The target is the Sporulation initiation factor Spo0A C-terminal domain-containing protein.

Target sequence: MSMMSIYQKIAEAHGVSAEEVKKDMQAAIDHAYKSKHKSGIEKAYLNSVPRKGEIPTPEEFIVYAVRQMKKDS

Starting nanobody, numbered sequentially like the target: QVQLVESGGGLVQAGGSLRLSCAASGFSSYIARMHWYRQAPGKEREWVAAIRLGDGSTHYADSVKGRFTISRDNAKNTVYLQMNSLKPEDTAVYYCNVFALELGRGFGHYWGQGTQVTVSS

This is the structural model for those sequences.
């Protein structure tokens, strides 16, 4: 499933644009990386997300998250 | 997980005001957007207002524009709905809903249990 398709499905469920969904996802990711009160498990998860910059894009984050869900099988 | 507690509902006369609160808590979950919805008896749930926690932008259903204001406490994961000039048609159970990132599971939606608002004529 493409990233645009993911954004569009979420956007339809909430009556907002795909661009708004992308901004919201980035804001939540930013919050997670900037939080001062992360557990060791949370830190390990966040440190494992591949990314070019200091904080992953929604695309980078979701690719990793989907791979982790498949490994849990 | 994300836990939501609504409060501030009650009985009020038409023309009056109420302020609803939605407090969010939970570990490993990071909130991006909060919504208020409402459901009157025998009707479908309808969207009322939204606030984005990233930039603070707000959005309203046409039926409440100019009367309701959504806002947030910048120090807390708490969102408010100030309801002014209330009408009997505003009578409903008001629900808080969040869009949040849950580490290990991805993005998801969470609902509170609701708070009753009754507007008498």
């Amino acid at each position: 499933m493409s990233m645009m398709s993911i954004y569009q499905k979420i956007a339809e469920a909430h009556g907002v644009s795909a661009e708004e969904v992308k901004k919201d996802m980035q804001a939540a990711i930013d919050h997670a990386y900037k939080s001062k009160h992360k557990s060791g498990i949370e830190k390990a998860y966040l440190n494992s997300v591949p990314r070019k910059g200091e904080i992953p894009t929604p695309e980078e984050f979701i690719v990793y998250a989907v791979r982790q869900m498949k490994k849990d099988s | 997980q994300v836990q939501l507690v609504e409060s501030g509902g009650g009985l009020v006369q038409a023309g009056g005001s109420l302020r609803l609160s939605c407090a969010a808590s939970g570990f490993s979950s990071y909130i991006a957007r909060m919504h208020w919805y409402r459901q009157a008896p025998g009707k479908e749930r309808e969207w009322v207002a939204a606030i984005r926690l990233g930039d603070g932008s707000t959005h309203y259903a046409d039926s409440v524009k100019g009367r309701f204001t959504i806002s947030r406490d910048n120090a807390k994961n708490t969102v408010y709905l100030q309801m002014n000039s209330l009408k009997p048609e505003d009578t409903a159970v008001y629900y808080c809903n969040v869009f949040a990132l849950e580490l290990g599971r991805g993005f998801g939606h969470y609902w509170g249990q609701g708070t009753q608002v009754t507007v008498s004529s």

All structures and changes in binding here come from computation, not experiment.

## Design 1: M34A/N97H/H109D

M34A/N97H/H109D is predicted to bind better than the starting nanobody and becomes the running best. In CDR3, Asp109 keeps the hydrogen bond that histidine made to the target's His14, and the binder's Arg33 now bonds to His14 too. A carboxylate is a natural partner for a histidine ring, which may explain the gain. Ala34 and His97 make no lasting target contact, but their share cannot be separated out.

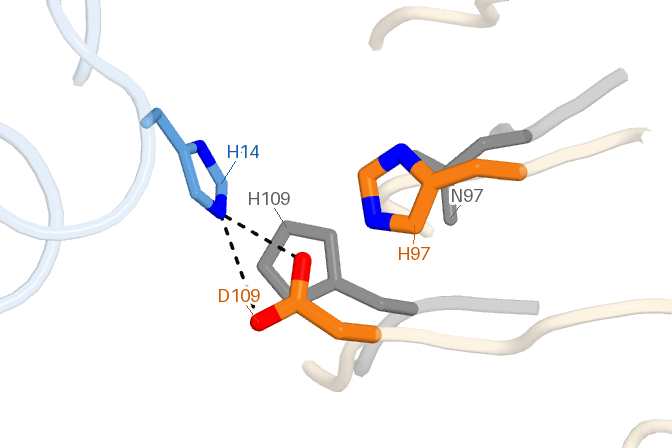
H109D and N97H near His14, with old side chains in gray, new ones in orange and target residues in blue. In every panel, a dashed line is a polar contact in that particular model; the text counts only contacts that most of the models share.

## Design 2: A32P/L103I/D109H

A32P/L103I/D109H is expected to hurt badly. The restored His109 still bonds to the target's His14, but the binder's Arg33 no longer does. Ile103 trades the target's Phe61 for Ala32 and Tyr45. The binder's Pro32 keeps its contact with target Asp24 and adds Ala28, though proline's rigid ring may strain CDR1.

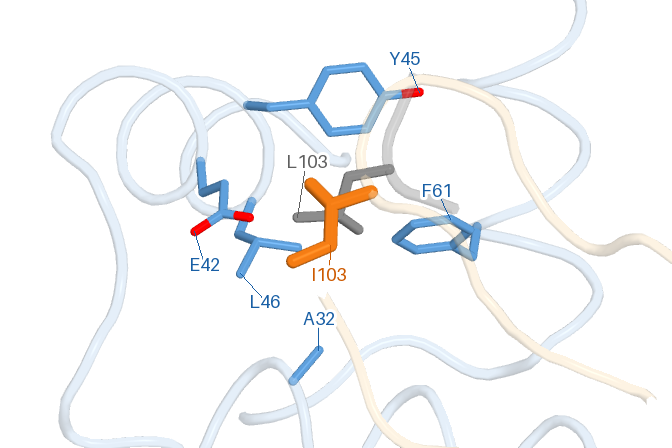
L103I beside the target's Ala32, Glu42, Tyr45, Leu46 and Phe61.

## Design 3: A34M/F99W/D109H

A34M/F99W/D109H is computed to be highly unfavorable, and the binder cannot be placed reliably on the target. In the running best, Phe99 rests against the target's Ile10, His14 and Met25. Tryptophan may be too bulky there, but the design also undoes two earlier mutations, so the cause is uncertain.

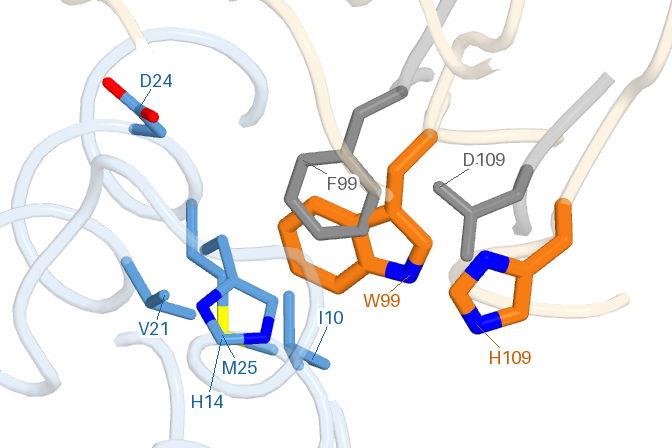
F99W and D109H with the target's Ile10, His14, Asp24 and Met25.

## Design 4: L53I/L101I

L53I/L101I leaves predicted binding about the same, and the running best stands. In CDR3, Ile101 meets the same hydrophobic target residues as leucine did: Ala28, Ile29 and Phe61. That patch seems to accept either branching pattern. In CDR2, position 53 loses only a glancing contact with the target's His31.

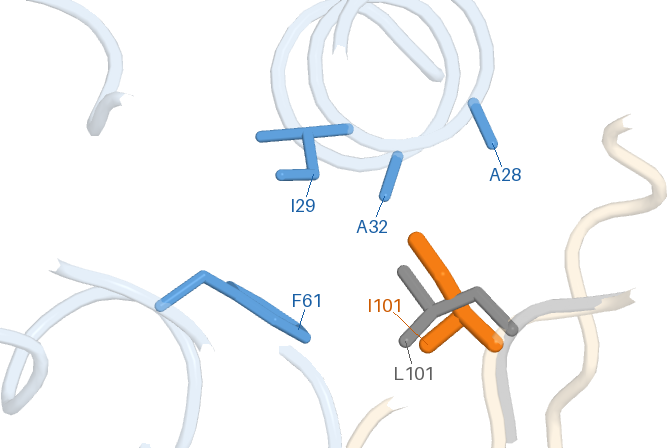
L101I against the target's Ala28, Ile29, Ala32 and Phe61.

## Design 5: A32P/F99I/F107L

A32P/F99I/F107L is predicted to diminish binding sharply, with no trustworthy model of the complex. The design removes both Phe99 and Phe107, which covers the target's Met25, Ala28 and Ile29. Smaller side chains probably leave this greasy helical surface underfilled, although the proline in CDR1 could also be responsible.

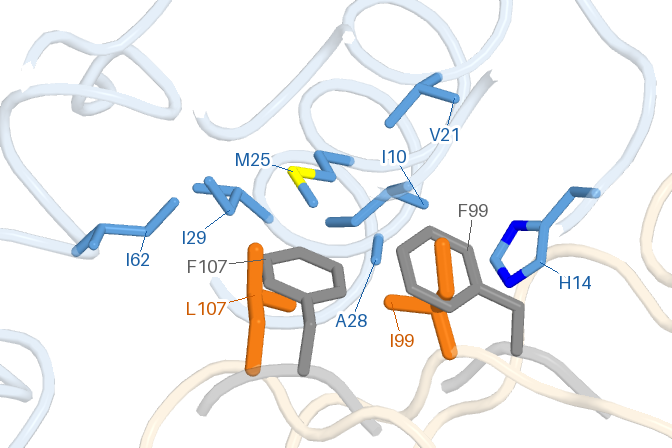
F107L and F99I near the target's Ile10, His14, Met25, Ala28 and Ile29.

## Design 6: F99V/R105N/F107M

F99V/R105N/F107M is predicted to bind much worse. Of the target residues that the phenylalanines covered, Val99 retains only Ile10 and Met107 only Met25. Position 105 stays at the fringe, near the target's Met69. Both replacements for the rings are hydrophobic, so the loss suggests that size and shape matter as well.

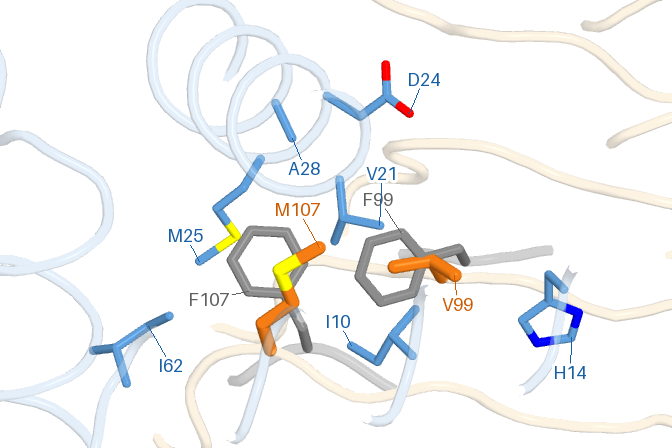
F107M and F99V among the target's Ile10, His14, Met25, Ala28 and Ile62.

## Design 7: F99L/L101I/L103T

F99L/L101I/L103T is expected to hurt. Leu99 reaches the target's Ile10 but falls short of His14 and Met25, while Thr103 gives up Phe61 for Tyr45. Ile101 keeps its usual partners and was tolerated in design 4, which points toward the smaller side chain at 99, the more polar one at 103, or both.

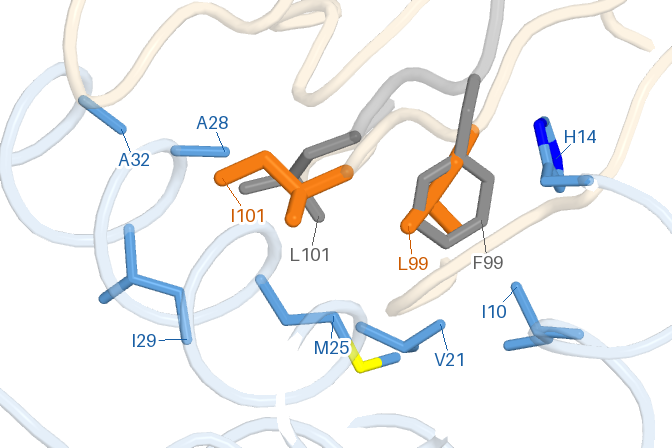
L101I and F99L with the target's Ile10, His14, Met25, Ala28 and Ile29.

## Design 8: Y30K/L103F/G104D

Y30K/L103F/G104D is computed to be roughly neutral and is not kept. In CDR1, Lys30 lies against the target's His31 and Ala32 as tyrosine did, presumably using its hydrocarbon stem. Phe103 leaves the target's Leu46 and Phe61 for Ile41 and Tyr45, and Asp104 also leans on Tyr45. This region appears forgiving, unless gains and losses cancel.

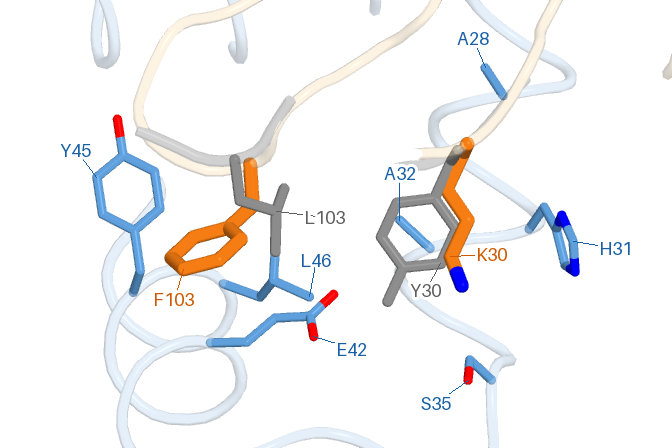
Y30K and L103F beside the target's His31, Ala32, Glu42, Tyr45 and Leu46.

## Design 9: L103T/R105L/D109T

L103T/R105L/D109T is predicted to diminish binding. Thr103 forms a hydrogen bond to the target's Glu42 but loses Phe61, and Leu105 merely grazes Met69. Thr109 still touches the target's His14, yet neither it nor the binder's Arg33 bonds to that ring. The new bond to Glu42 apparently does not make up for these losses.

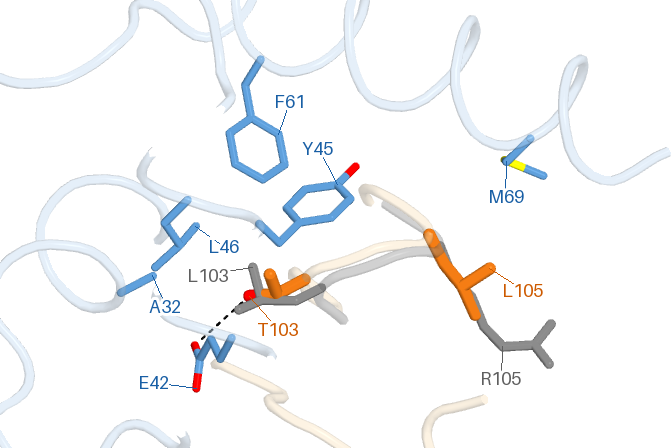
L103T and R105L near the target's Glu42, Tyr45, Leu46, Phe61 and Met69.

## Design 10: F107L/D109T

F107L/D109T is computed to be strongly unfavorable. Leu107 holds on to the target's Met25 but not Ala28 or Ile29. Thr109 shifts to the target's Ile10, and His14 loses its hydrogen bonds from the binder's positions 33 and 109. The drop exceeds that of design 9, which shares D109T, hinting that the ring at 107 matters in itself.

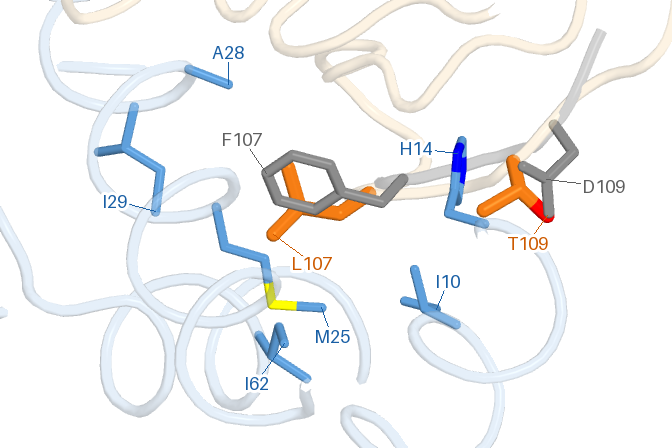
F107L and D109T with the target's Ile10, His14, Met25, Ala28 and Ile29.

## Design 11: S28F/F99L/G104V

S28F/F99L/G104V is predicted to bind worse. In CDR1, Phe28 gains the target's Ile41 but cannot make serine's hydrogen bond to Glu42, while Val104 settles against Tyr45. Leu99 again misses the target's Met25, and the binder's Arg33 and Asp109 both stop bonding to His14. Extra contact at the edge seems a poor trade for loosening this region.

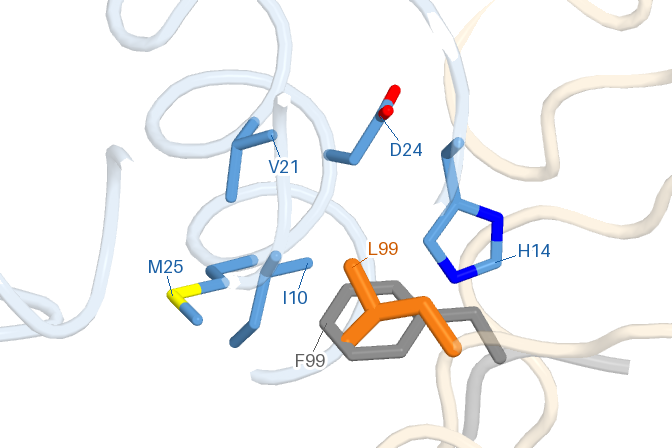
F99L facing the target's Ile10, His14, Val21, Asp24 and Met25.

## Design 12: S28G/G104M/R105L

With S28G/G104M/R105L, predicted binding is essentially unchanged, so the running best stays. Gly28 bonds to the target's Glu42 through its backbone, perhaps standing in for the serine hydroxyl. Met104 reaches the target's Ile41 and Tyr45 with no net benefit. Leu105 brushes Met69 just as arginine did, suggesting that the charge there is dispensable.

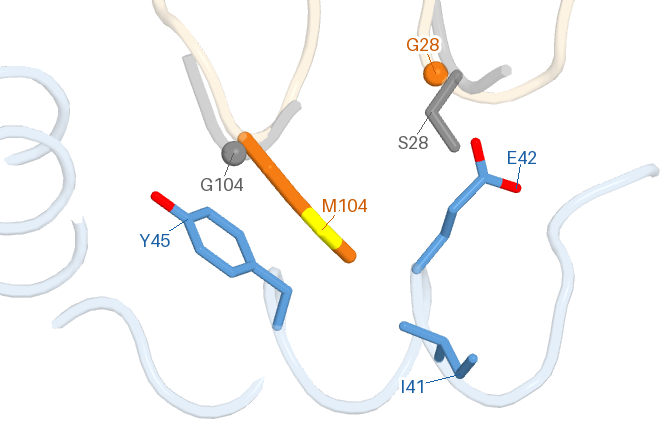
G104M and S28G beside the target's Ile41, Glu42 and Tyr45.

## Design 13: L101H/R105Y/D109S

L101H/R105Y/D109S is expected to hurt severely, and no dependable binding arrangement emerges. Histidine brings a polar ring to where Leu101 met the target's nonpolar Ala28, Ile29 and Phe61, and Ser109 removes the carboxylate beside His14. Either seems a likelier cause than the peripheral Tyr105, though none is tested alone.

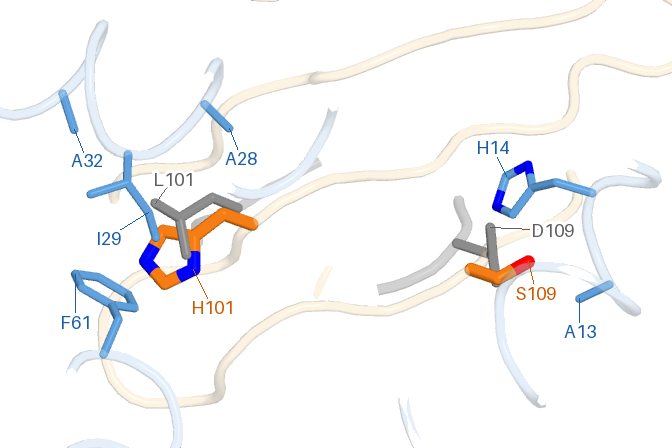
L101H and D109S near the target's His14, Ala28, Ile29 and Phe61.

## Design 14: F27P/F107H

F27P/F107H is computed to be unfavorable. His107 abandons the target's Met25, Ala28 and Ile29 for Ile6, so a polar ring seems a poor substitute for phenylalanine. Position 27 has no lasting target contact before or after, but proline may reshape CDR1: the neighboring Ser28 loses its hold on the target's Glu42.

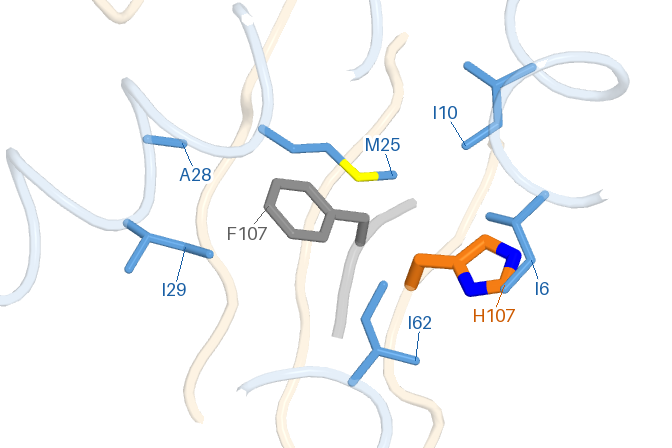
F107H with the target's Ile6, Ile10, Met25, Ala28, Ile29 and Ile62.

## Design 15: G54L/L103V

G54L/L103V is predicted to boost binding and becomes the running best. In CDR2, Gly54 only skimmed the target's Ala27, whereas leucine lies against both Ala27 and Lys23, plausibly covering bare helix surface. Val103 keeps the target's Glu42 and Leu46 and swaps Phe61 for Tyr45, while the binder's Tyr30 gains Ser35 and Glu42. Either mutation could drive the gain. Arg33 of the binder lets go of the target's His14, so that bond appears not to be essential.

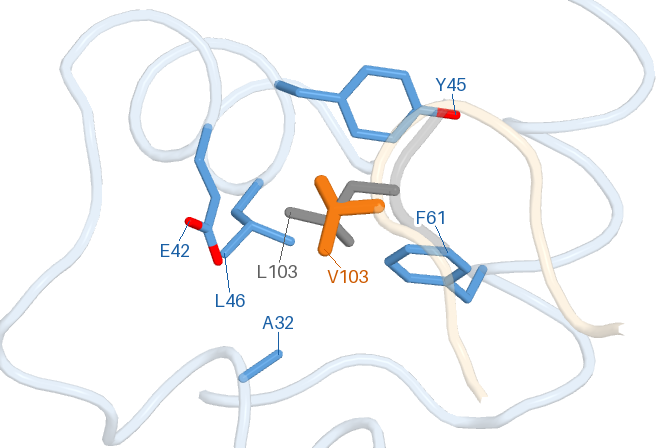
L103V beside the target's Ala32, Glu42, Tyr45, Leu46 and Phe61.

## Design 16: S29L/G104F

S29L/G104F is expected to help, and it takes over as the running best. Gly104 hardly reached the target's Tyr45, but phenylalanine spreads across Ile41, Glu42 and Tyr45. A broad ring may suit this surface better than the aspartate, valine or methionine tried earlier, though those came with different accompanying mutations. Leu29 makes no persistent target contact, yet an indirect effect on CDR1 remains possible.

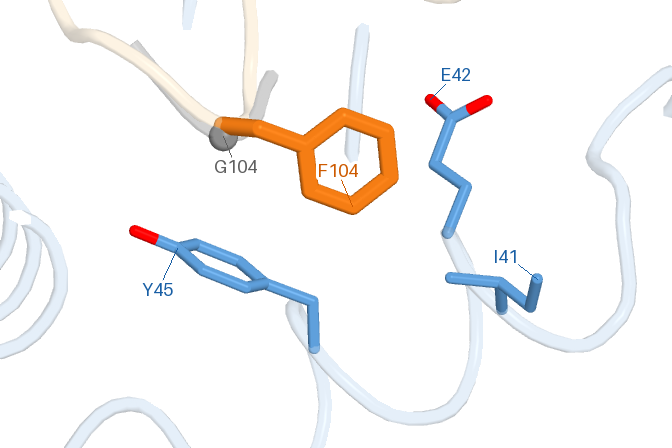
G104F against the target's Ile41, Glu42 and Tyr45.

## Design 17: S28A/V103Y/D109L

S28A/V103Y/D109L is predicted to bind far worse. Ala28 in CDR1 loses the hydrogen bond to the target's Glu42, as does the binder's Tyr30. The bulkier Tyr103 no longer meets the target's Tyr45. Leu109 touches the target's Ile10 and His14 but cannot hydrogen-bond through its side chain. Losing polar anchors at both Glu42 and His14 is a plausible explanation.

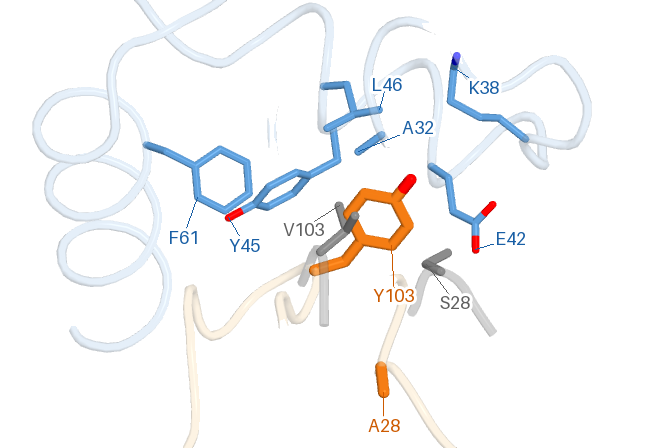
V103Y and S28A near the target's Lys38, Glu42, Tyr45, Leu46 and Phe61.

## What the target wants

The best design overall is design 16, which carries S29L/M34A/G54L/N97H/L103V/G104F/H109D. It is predicted to bind far better than the start, with a confidently modelled interface.

Final sequence: QVQLVESGGGLVQAGGSLRLSCAASGFSLYIARAHWYRQAPGKEREWVAAIRLLDGSTHYADSVKGRFTISRDNAKNTVYLQMNSLKPEDTAVYYCHVFALEVFRGFGDYWGQGTQVTVSS

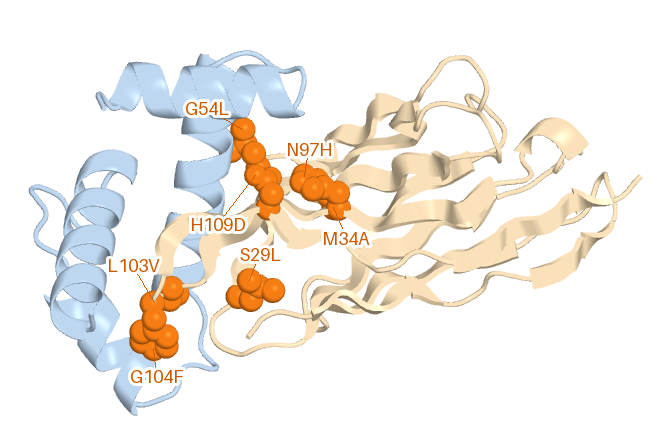
The final complex, with the target in pale blue, the binder in pale orange and side chains that differ from the start as orange spheres.

The predictions favor a hydrophobic CDR3 core: Phe99 over the target's Ile10, His14 and Met25, Phe107 over Met25, Ala28, Ile29 and Ile62, and leucine or isoleucine at 101 over Ala28, Ile29 and Phe61. Around it, they favor leucine at 54 against the target's Lys23 and Ala27, and a compact Val103 beside an aromatic Phe104 on the helix bearing Tyr45. Position 105 appears to matter little.

Polar contacts frame this core in the model. The binder's Asp109 bonds to the target's His14, and its Ser28 and Tyr30 bond to Glu42. Arg33 and Arg52, which were never varied, form salt bridges with the target's Asp24, and Arg52 also pairs with Glu20.

The predictions argue against replacing Phe99, Phe107 or Asp109, since every design that did so fell below the running best. They also discourage histidine on the hydrophobic patch and proline in CDR1. Because mutations always came in groups, these preferences are inferences from recurring patterns.